# Residue replacements in a nanobody against a bacterial winged helix-turn-helix transcriptional regulator

Target regulator sequence: MSNLHDLPSCPVGVTVRVIGSKWKLLILQQLSAGPMRFTELQAALDGISKKVLSTTLRSLDEDGIVIRAVHTGSPISVEYTLSDIGRSLQPVLDAMGAWGVRYRKWREHALPDAAKNKRGDAQ

Starting nanobody (VHH) sequence: QVQLQESGGGLVQPGGSLRLSCAASGSRFRIIDMGWYRQAPGKQRELVAAIDILGNTDYADSVKGRFTISRDNAKNTVYLQMNSLKPEDTAVYYCTADNQLAPSEYWGQGTQVTVSS

Predicted structure:
Amino acid sequence: MSNLHDLPSCPVGVTVRVIGSKWKLLILQQLSAGPMRFTELQAALDGISKKVLSTTLRSLDEDGIVIRAVHTGSPISVEYTLSDIGRSLQPVLDAMGAWGVRYRKWREHALPDAAKNKRGDAQ
Amino acid sequence: QVQLQESGGGLVQPGGSLRLSCAASGSRFRIIDMGWYRQAPGKQRELVAAIDILGNTDYADSVKGRFTISRDNAKNTVYLQMNSLKPEDTAVYYCTADNQLAPSEYWGQGTQVTVSS
Repeated sequence: MSNLHDLPSCPVGVTVRVIGSKWKLLILQQLSAGPMRFTELQAALDGISKKVLSTTLRSLDEDGIVIRAVHTGSPISVEYTLSDIGRSLQPVLDAMGAWGVRYRKWREHALPDAAKNKRGDAQ
Repeated sequence: QVQLQESGGGLVQPGGSLRLSCAASGSRFRIIDMGWYRQAPGKQRELVAAIDILGNTDYADSVKGRFTISRDNAKNTVYLQMNSLKPEDTAVYYCTADNQLAPSEYWGQGTQVTVSS
């Protein structure tokens, strides 16, 4: 469990600490569209292992971002959903998406040889 | 997957106005960027206007002050109000969209706008 004393003083740093990994961000994007079961999340996140998904969901739950909800119907089901503070990340995700679209368009015109640039990184 | 339904094109006299609409449906994820491109016969497709989910807009120089883009995020719908239309605005206008997760760009089938007397 994370300790509040371990959070960075920089506010951007707090956000990075809480959601700053590829899998965390992808999970948040999936859950922004509604509740999902573990197997549904794994299927939607191509290449993630069960161990990594479980560990990442636990980290998000410990930080209060994701809730593991048990529904006592017949049959019993378990879903993951965003908490209220987790839902408040939507403007952050929107801003990241808007910038990503703009950057992709810029890169396609400004750096059309991105693959060659990777091979020629000796600049 | 994402379907874009365009409406509002047609024939109009110079100086007239048209309002284009485009509704996105079938997207499980938020539509981040929406906009309009146009292509006149024999010319390259060009950006007309774009608007992102935060409301930031971008316009081609040739339409600034005459065209206004807006969106209704709840309806995933983008609008293009075209005023003071000129013959050079004649083109097929295409609606575009990008969603939150996939680096996929979706395009409508296009709607014809013709400005002539």

The site is largely helical and draws on two stretches of the target, one around Gln29, Gln30 and Ala33, the other running from Gln90 to Lys105. The second presents acidic Asp94, a nonpolar patch formed by Gly97, Ala98 and Val101, and then basic Arg102, Arg104 and Lys105. The starting binder meets this surface with all three of its binding loops, CDR1, CDR2 and CDR3. Numbering is sequential along each chain and follows no antibody scheme.

All structures here are modeled, and every effect on binding is a prediction, not a measurement. Each step compares a variant with the reference, the best design up to that point.

## 1. D52I

Applied to the starting reference, D52I is predicted to disfavor binding strongly. Asp52, in CDR2, rests against target Ala98 and forms a salt bridge with target Arg102. Isoleucine cannot pair with arginine, which may explain the loss, although the variant cannot be placed reliably on the target. Asp52 stays.

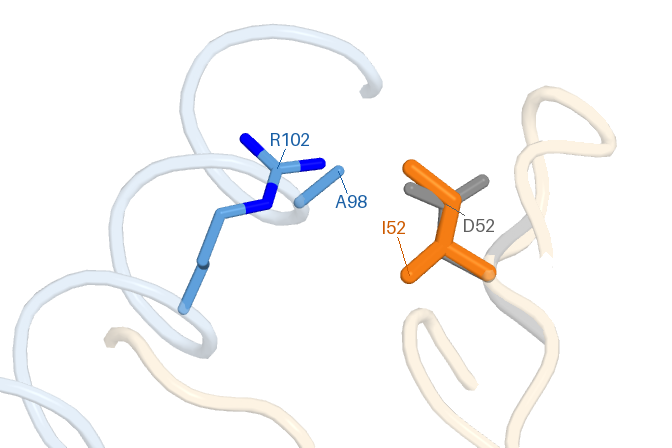
D52I laid onto the reference pose, with the old side chain in gray, the new one in orange, and target Ala98 and Arg102 in blue. These views use one predicted model apiece and draw its polar contacts as dashes; only those that persist from model to model count as bonds in the text.

## 2. I32N

Of the reference and the I32N variant, the better predicted binder is the reference, by a wide margin. Ile32, in CDR1, covers target Gly97 and Ala98, while the asparagine variant has no dependable bound arrangement. A polar amide is probably ill suited to this patch, whose side chains offer no hydrogen bonds to repay its removal from water. The replacement is dropped.

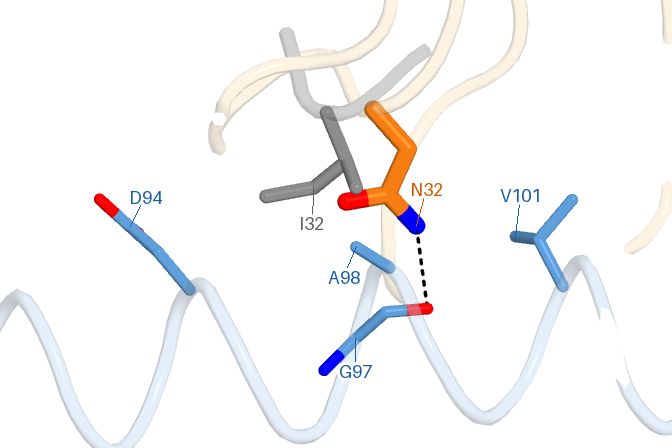
I32N with target Asp94, Gly97, Ala98 and Val101.

## 3. D52G

The D52G variant's modeled affinity appears far lower than that of the reference. Glycine removes the side chain that meets target Ala98 and Arg102, and the variant's position on the target is uncertain. Since a bulky residue and a minimal one both fare badly, the lost charge is a likelier cause than size alone. The reference is unchanged.

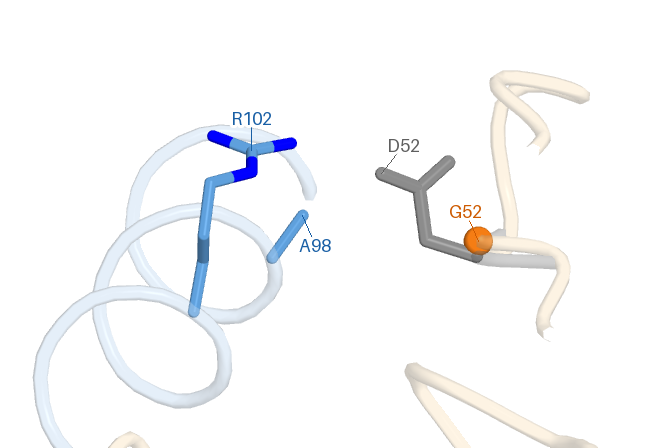
D52G laid onto the reference pose, with target Ala98 and Arg102.

## 4. P103D

In silico, P103D should leave affinity about where it is. Pro103, in CDR3, only grazes target Arg104, and aspartate makes no lasting contact with the target. Placing an acid near a basic residue thus does not guarantee a salt bridge. Proline is retained.

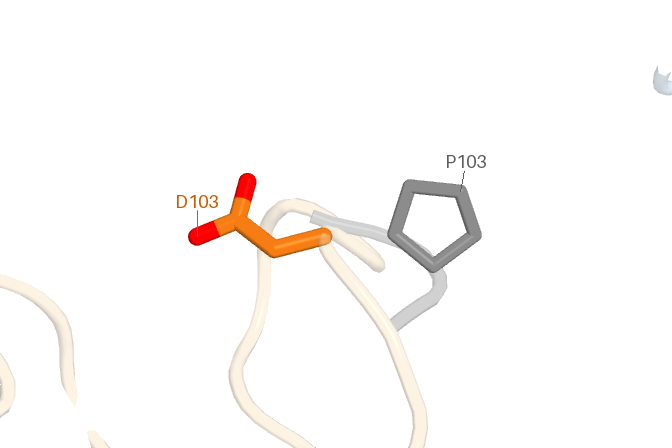
P103D with the old binder laid onto the new pose and no target residue close enough to draw.

## 5. D33W

Set against the reference, the D33W variant is predicted to bind better. Asp33, in CDR1, touches target Val101 and forms a salt bridge with target Lys105. Tryptophan gives up that charge pair and lies against both residues, while binder Ile32 loses its contact with target Ala98.

The broad indole ring plausibly gains more by covering valine and the hydrocarbon stem of lysine than the salt bridge supplies. D33W is carried forward into the new reference.

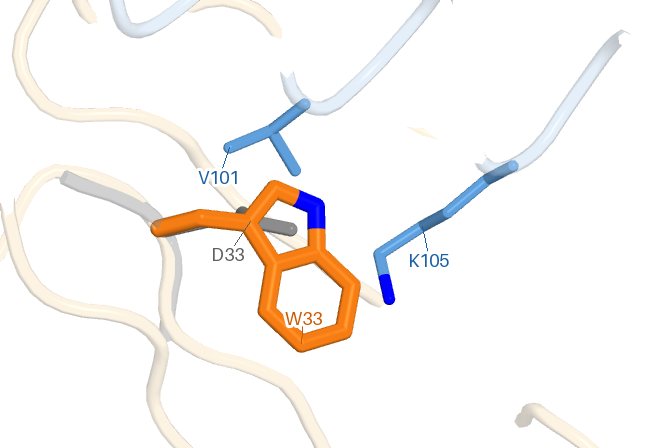
D33W with target Val101 and Lys105.

## 6. P103N

The binder carrying P103N roughly matches the reference in predicted binding. Asparagine loses proline's marginal contact with target Arg104 and establishes no other. Binder Leu101 also comes away from target Gln29, at no evident net cost. The replacement is not kept.

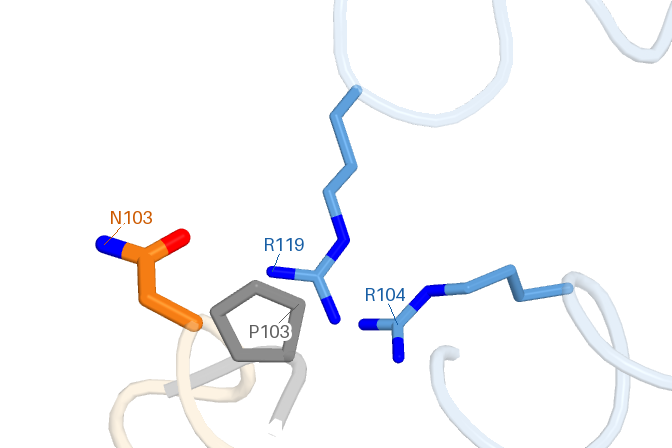
P103N with target Arg104 and Arg119.

## 7. Q100L

Applied to the reference, Q100L is predicted to be essentially binding-neutral. Gln100, in CDR3, sits against target Gln29, and leucine does the same. This contact seems to accept a similarly sized side chain with or without an amide. Gln100 remains.

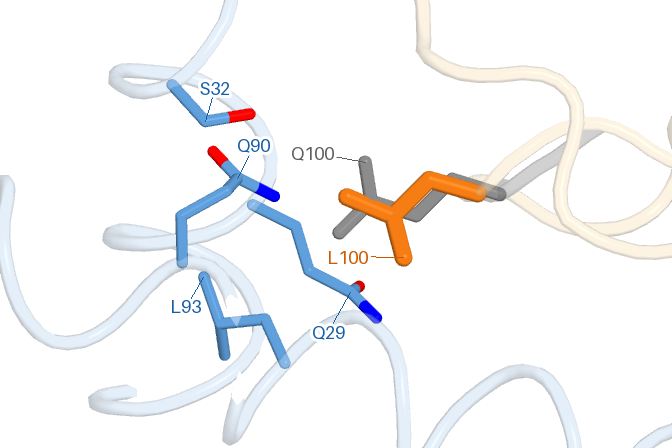
Q100L with target Gln29, Ser32, Gln90 and Leu93.

## 8. D52M

Between the reference and the D52M variant, the reference is expected to bind far better. Aspartate's contact with target Ala98 and salt bridge to target Arg102 give way to a complex too uncertain to interpret. Methionine is flexible but uncharged, so the result supports the inference that this position needs a carboxylate. Asp52 is kept.

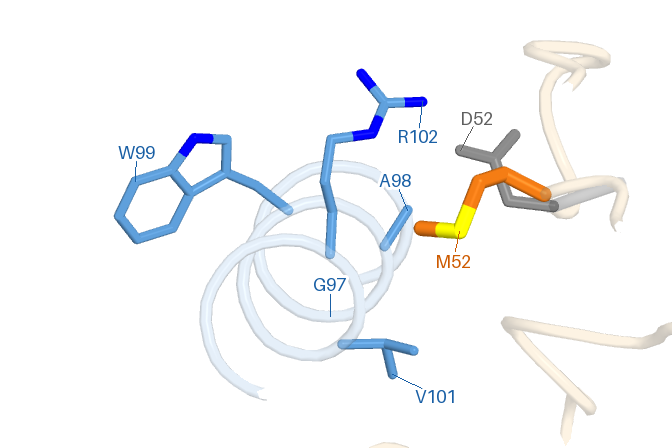
D52M laid onto the reference pose, with target Gly97, Ala98, Trp99, Val101 and Arg102.

## 9. E105Q

The E105Q variant's computed affinity seems about the same as that of the reference. Binder Glu105, in CDR3, has no persistent target contact, and glutamine merely brushes target Lys105. The charge apparently contributes little from this peripheral position. The reference stands.

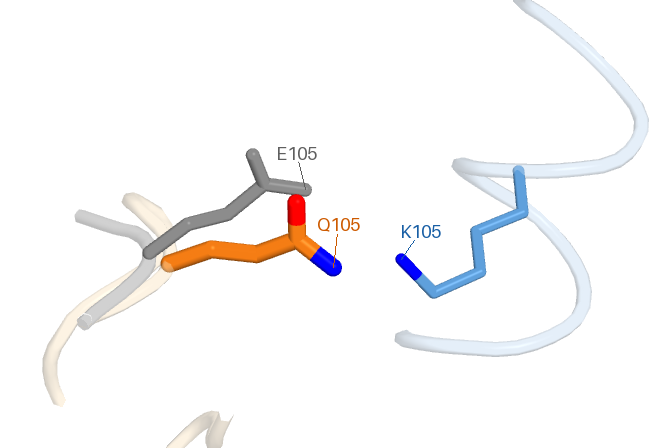
E105Q with target Lys105.

## 10. R30K

In silico, R30K should lower affinity for the target. Arg30, in CDR1, lies along target Gln90 and forms a salt bridge with target Asp94. Lysine keeps both interactions, so the contacts alone do not explain the decline. Arginine's flat guanidinium group may offer better hydrogen-bond geometry than lysine's amine. Arg30 stays.

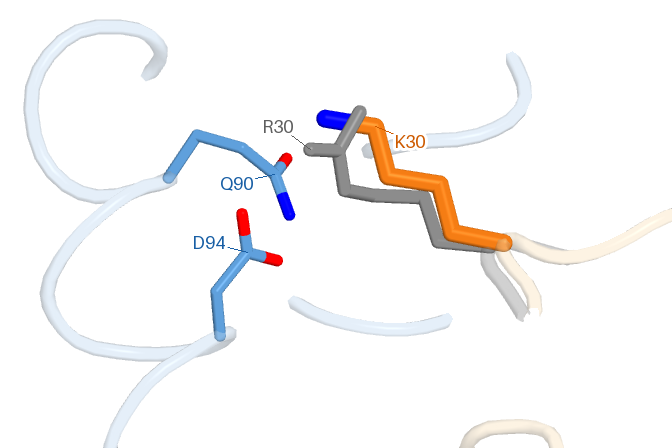
R30K with target Gln90 and Asp94.

## 11. R30A

Compared with the reference, the R30A variant is judged worse in modeled binding. Alanine loses the packing against target Gln90 and the salt bridge to target Asp94, which it scarcely reaches. Together with step 10, this suggests that arginine's reach and shape matter, and that positive charge alone is insufficient. The replacement is discarded.

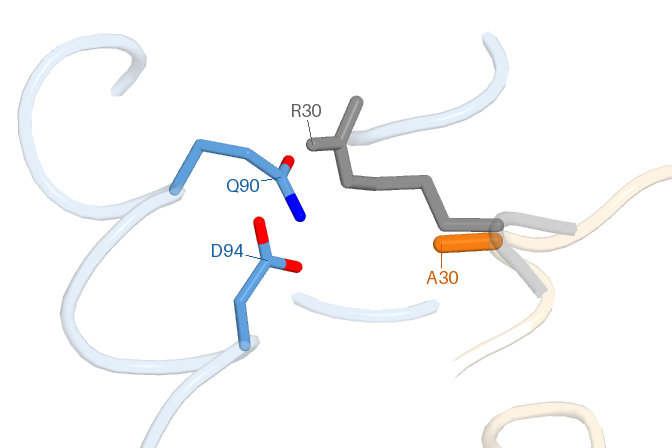
R30A with target Gln90 and Asp94.

## 12. P103W

With P103W, the binder is predicted to perform about as well as the reference. Tryptophan settles against target Arg104, which proline only skims, and binder Asp98 regains the salt bridge to that arginine seen in the starting design. Why these added contacts bring no clear benefit is not apparent. Pro103 is retained.

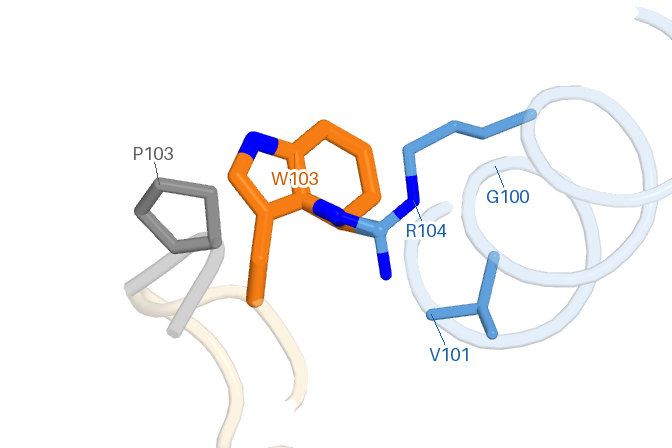
P103W with target Gly100, Val101 and Arg104.

## 13. W33E, N56S and Q100E

Applied together to the reference, W33E, N56S and Q100E are predicted to disfavor binding. Binder Glu33 forms a salt bridge with target Lys105 but gives up tryptophan's packing against that residue and Val101. In CDR2, Ser56 loses asparagine's faint contact with target Arg102. Binder Glu100 loses the contact with target Gln29 and brings its negative charge close to target Asp94. Elsewhere, binder Glu105 comes to rest against target Arg119.

Lost aromatic packing and repulsion between the acids are both plausible causes, but this variant cannot separate them. None of the replacements is kept.

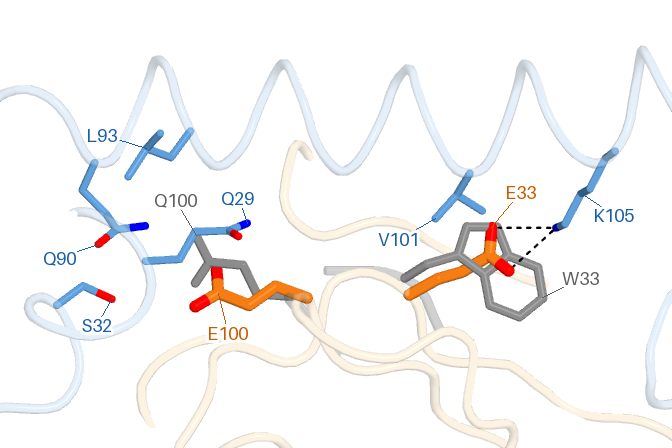
Q100E and W33E with target Gln29, Ser32, Gln90, Leu93, Val101 and Lys105.

## 14. W33S

Of the reference and the W33S variant, the better modeled binder is the reference. Tryptophan spans target Val101 and Lys105, whereas serine hardly reaches the valine. Neighboring binder Ile32 also shifts its contact from target Val101 back to Ala98. As in step 5, a large ring appears to suit this surface better than a short polar side chain. Trp33 stays.

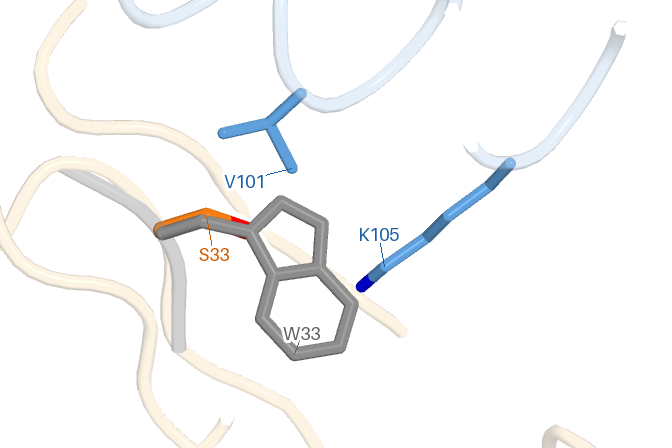
W33S with target Val101 and Lys105.

## 15. I32V

The I32V variant's predicted affinity is higher than that of the reference. In the reference, binder Ile32 contacts target Gly97 and Val101. Valine, one carbon smaller, instead fits over target Gly97 and Ala98, and binder Asp58 gains a salt bridge with target Arg102.

Unlike the asparagine of step 2, valine keeps the position nonpolar, and its smaller bulk may let the loop sit more comfortably beside binder Trp33. I32V joins D33W in the reference.

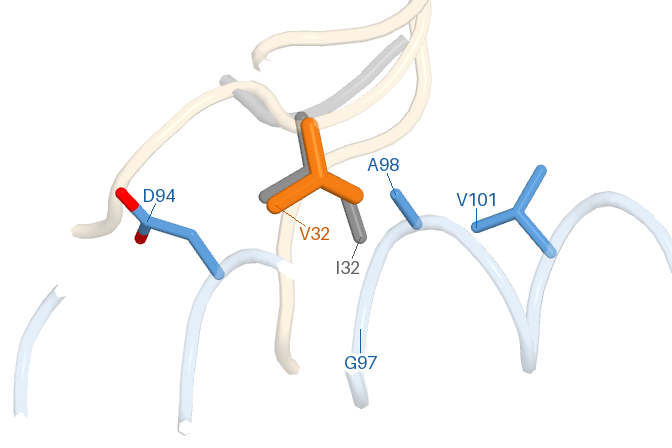
I32V with target Asp94, Gly97, Ala98 and Val101.

## 16. Q100M

In silico, Q100M should not appreciably alter affinity. In the current reference, binder Gln100 donates a hydrogen bond to target Asp94. Methionine exchanges this for packing against target Gln29 and Leu93, and the loss and gain seem to balance. Glutamine is kept.

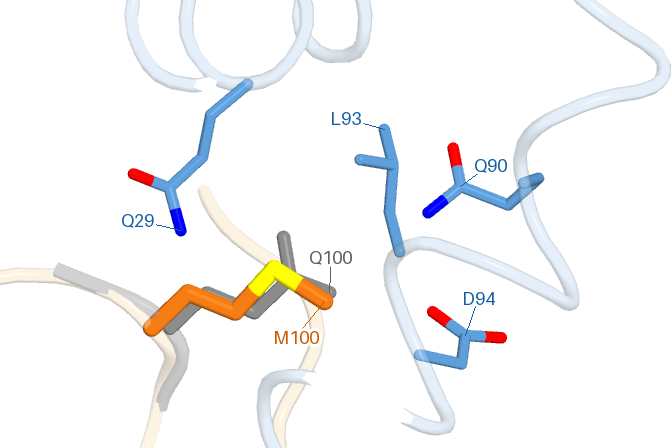
Q100M with target Gln29, Gln90, Leu93 and Asp94.

## 17. I53P, D98Y and L101G

Weighed against the reference, the variant with I53P, D98Y and L101G is predicted to bind far worse. In CDR2, Ile53 rests on target Asp94, while proline only grazes target Ala98. In CDR3, Tyr98 keeps aspartate's contact with target Val101 but trades a salt bridge to target Lys105 for packing and a hydrogen bond with target Arg104. Binder Gly101 retains little of leucine's contact with target Gln29, and binder Val32 leaves target Ala98.

New hydrogen bonds link binder Tyr37 to target Lys105, and binder Gln100 and Pro103, through their backbones, to target Gln29 and Arg104, respectively. Lost packing, the lost charge pair or altered loop flexibility may outweigh these gains, though no single replacement can be blamed. All three are dropped.

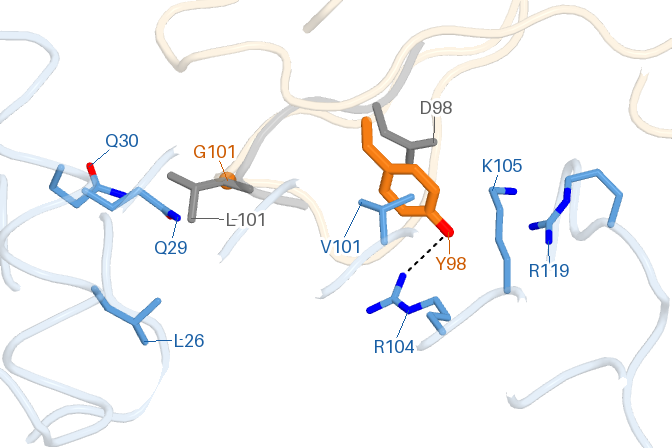
D98Y and L101G with target Leu26, Gln29, Gln30, Val101, Arg104, Lys105 and Arg119.

## 18. D52E, L101M and E105P

The binder carrying D52E, L101M and E105P outperforms the reference in predicted binding. In this reference, binder Asp52 touches target Ala98, but it is binder Asp58 that pairs with target Arg102. The longer Glu52 keeps the alanine contact and takes over that salt bridge. Binder Met101 preserves leucine's contact with target Gln29 and also reaches target Leu26, while binder Pro105, like glutamate, only brushes target Lys105. In addition, binder Leu54 gains contact with target Asp94, and the backbone of binder Pro103 forms a hydrogen bond with target Arg104.

A longer acid and broader nonpolar packing could each help, but their effects are not isolated. All three replacements are carried forward.

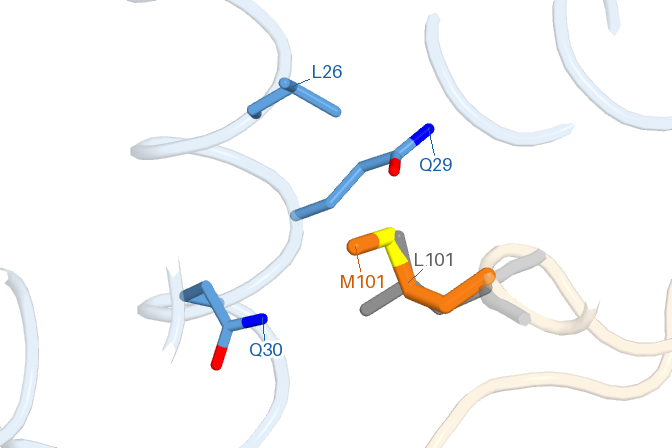
L101M with target Leu26, Gln29 and Gln30.

## The resulting design and what the target favors

The best design overall carries I32V, D33W, D52E, L101M and E105P. It is predicted to bind far better than the starting nanobody, and its interface is modeled with confidence.

Final sequence: QVQLQESGGGLVQPGGSLRLSCAASGSRFRIVWMGWYRQAPGKQRELVAAIEILGNTDYADSVKGRFTISRDNAKNTVYLQMNSLKPEDTAVYYCTADNQMAPSPYWGQGTQVTVSS

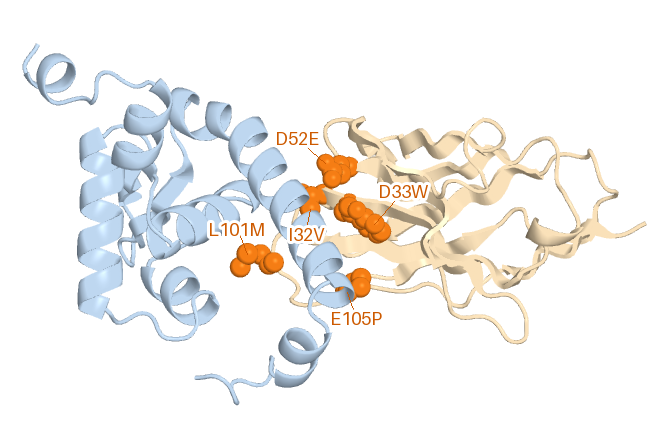
The whole final complex, with the target in pale blue, the binder in pale orange, and side chains that differ from the start as orange spheres.

The predictions favor a binder that matches the acidic, nonpolar and basic parts of the target surface in turn. In CDR1, that means arginine at position 30 against target Asp94, a compact nonpolar valine at 32 over target Gly97 and Ala98, and tryptophan at 33 across target Val101 and Lys105. In CDR2, they favor an acid at 52 facing target Arg102, while binder Ile53 and Leu54 cover target Asp94 and Ala95.

In the final CDR3, Asp98 pairs with target Arg104 and Lys105, and Met101 covers target Leu26 and Gln29. An acid and a long nonpolar side chain seem suitable at these binder positions, although both are varied only in combinations. Single replacements at binder positions 100, 103 and 105 make little predicted difference, even when they add contacts.

The predictions argue against uncharged residues at binder position 52, asparagine at 32, lysine or alanine at 30, and small polar residues at 33. They also give less certain grounds, from combined replacements, to avoid proline at 53, tyrosine at 98, glycine at 101, and an acid at 100 close to target Asp94.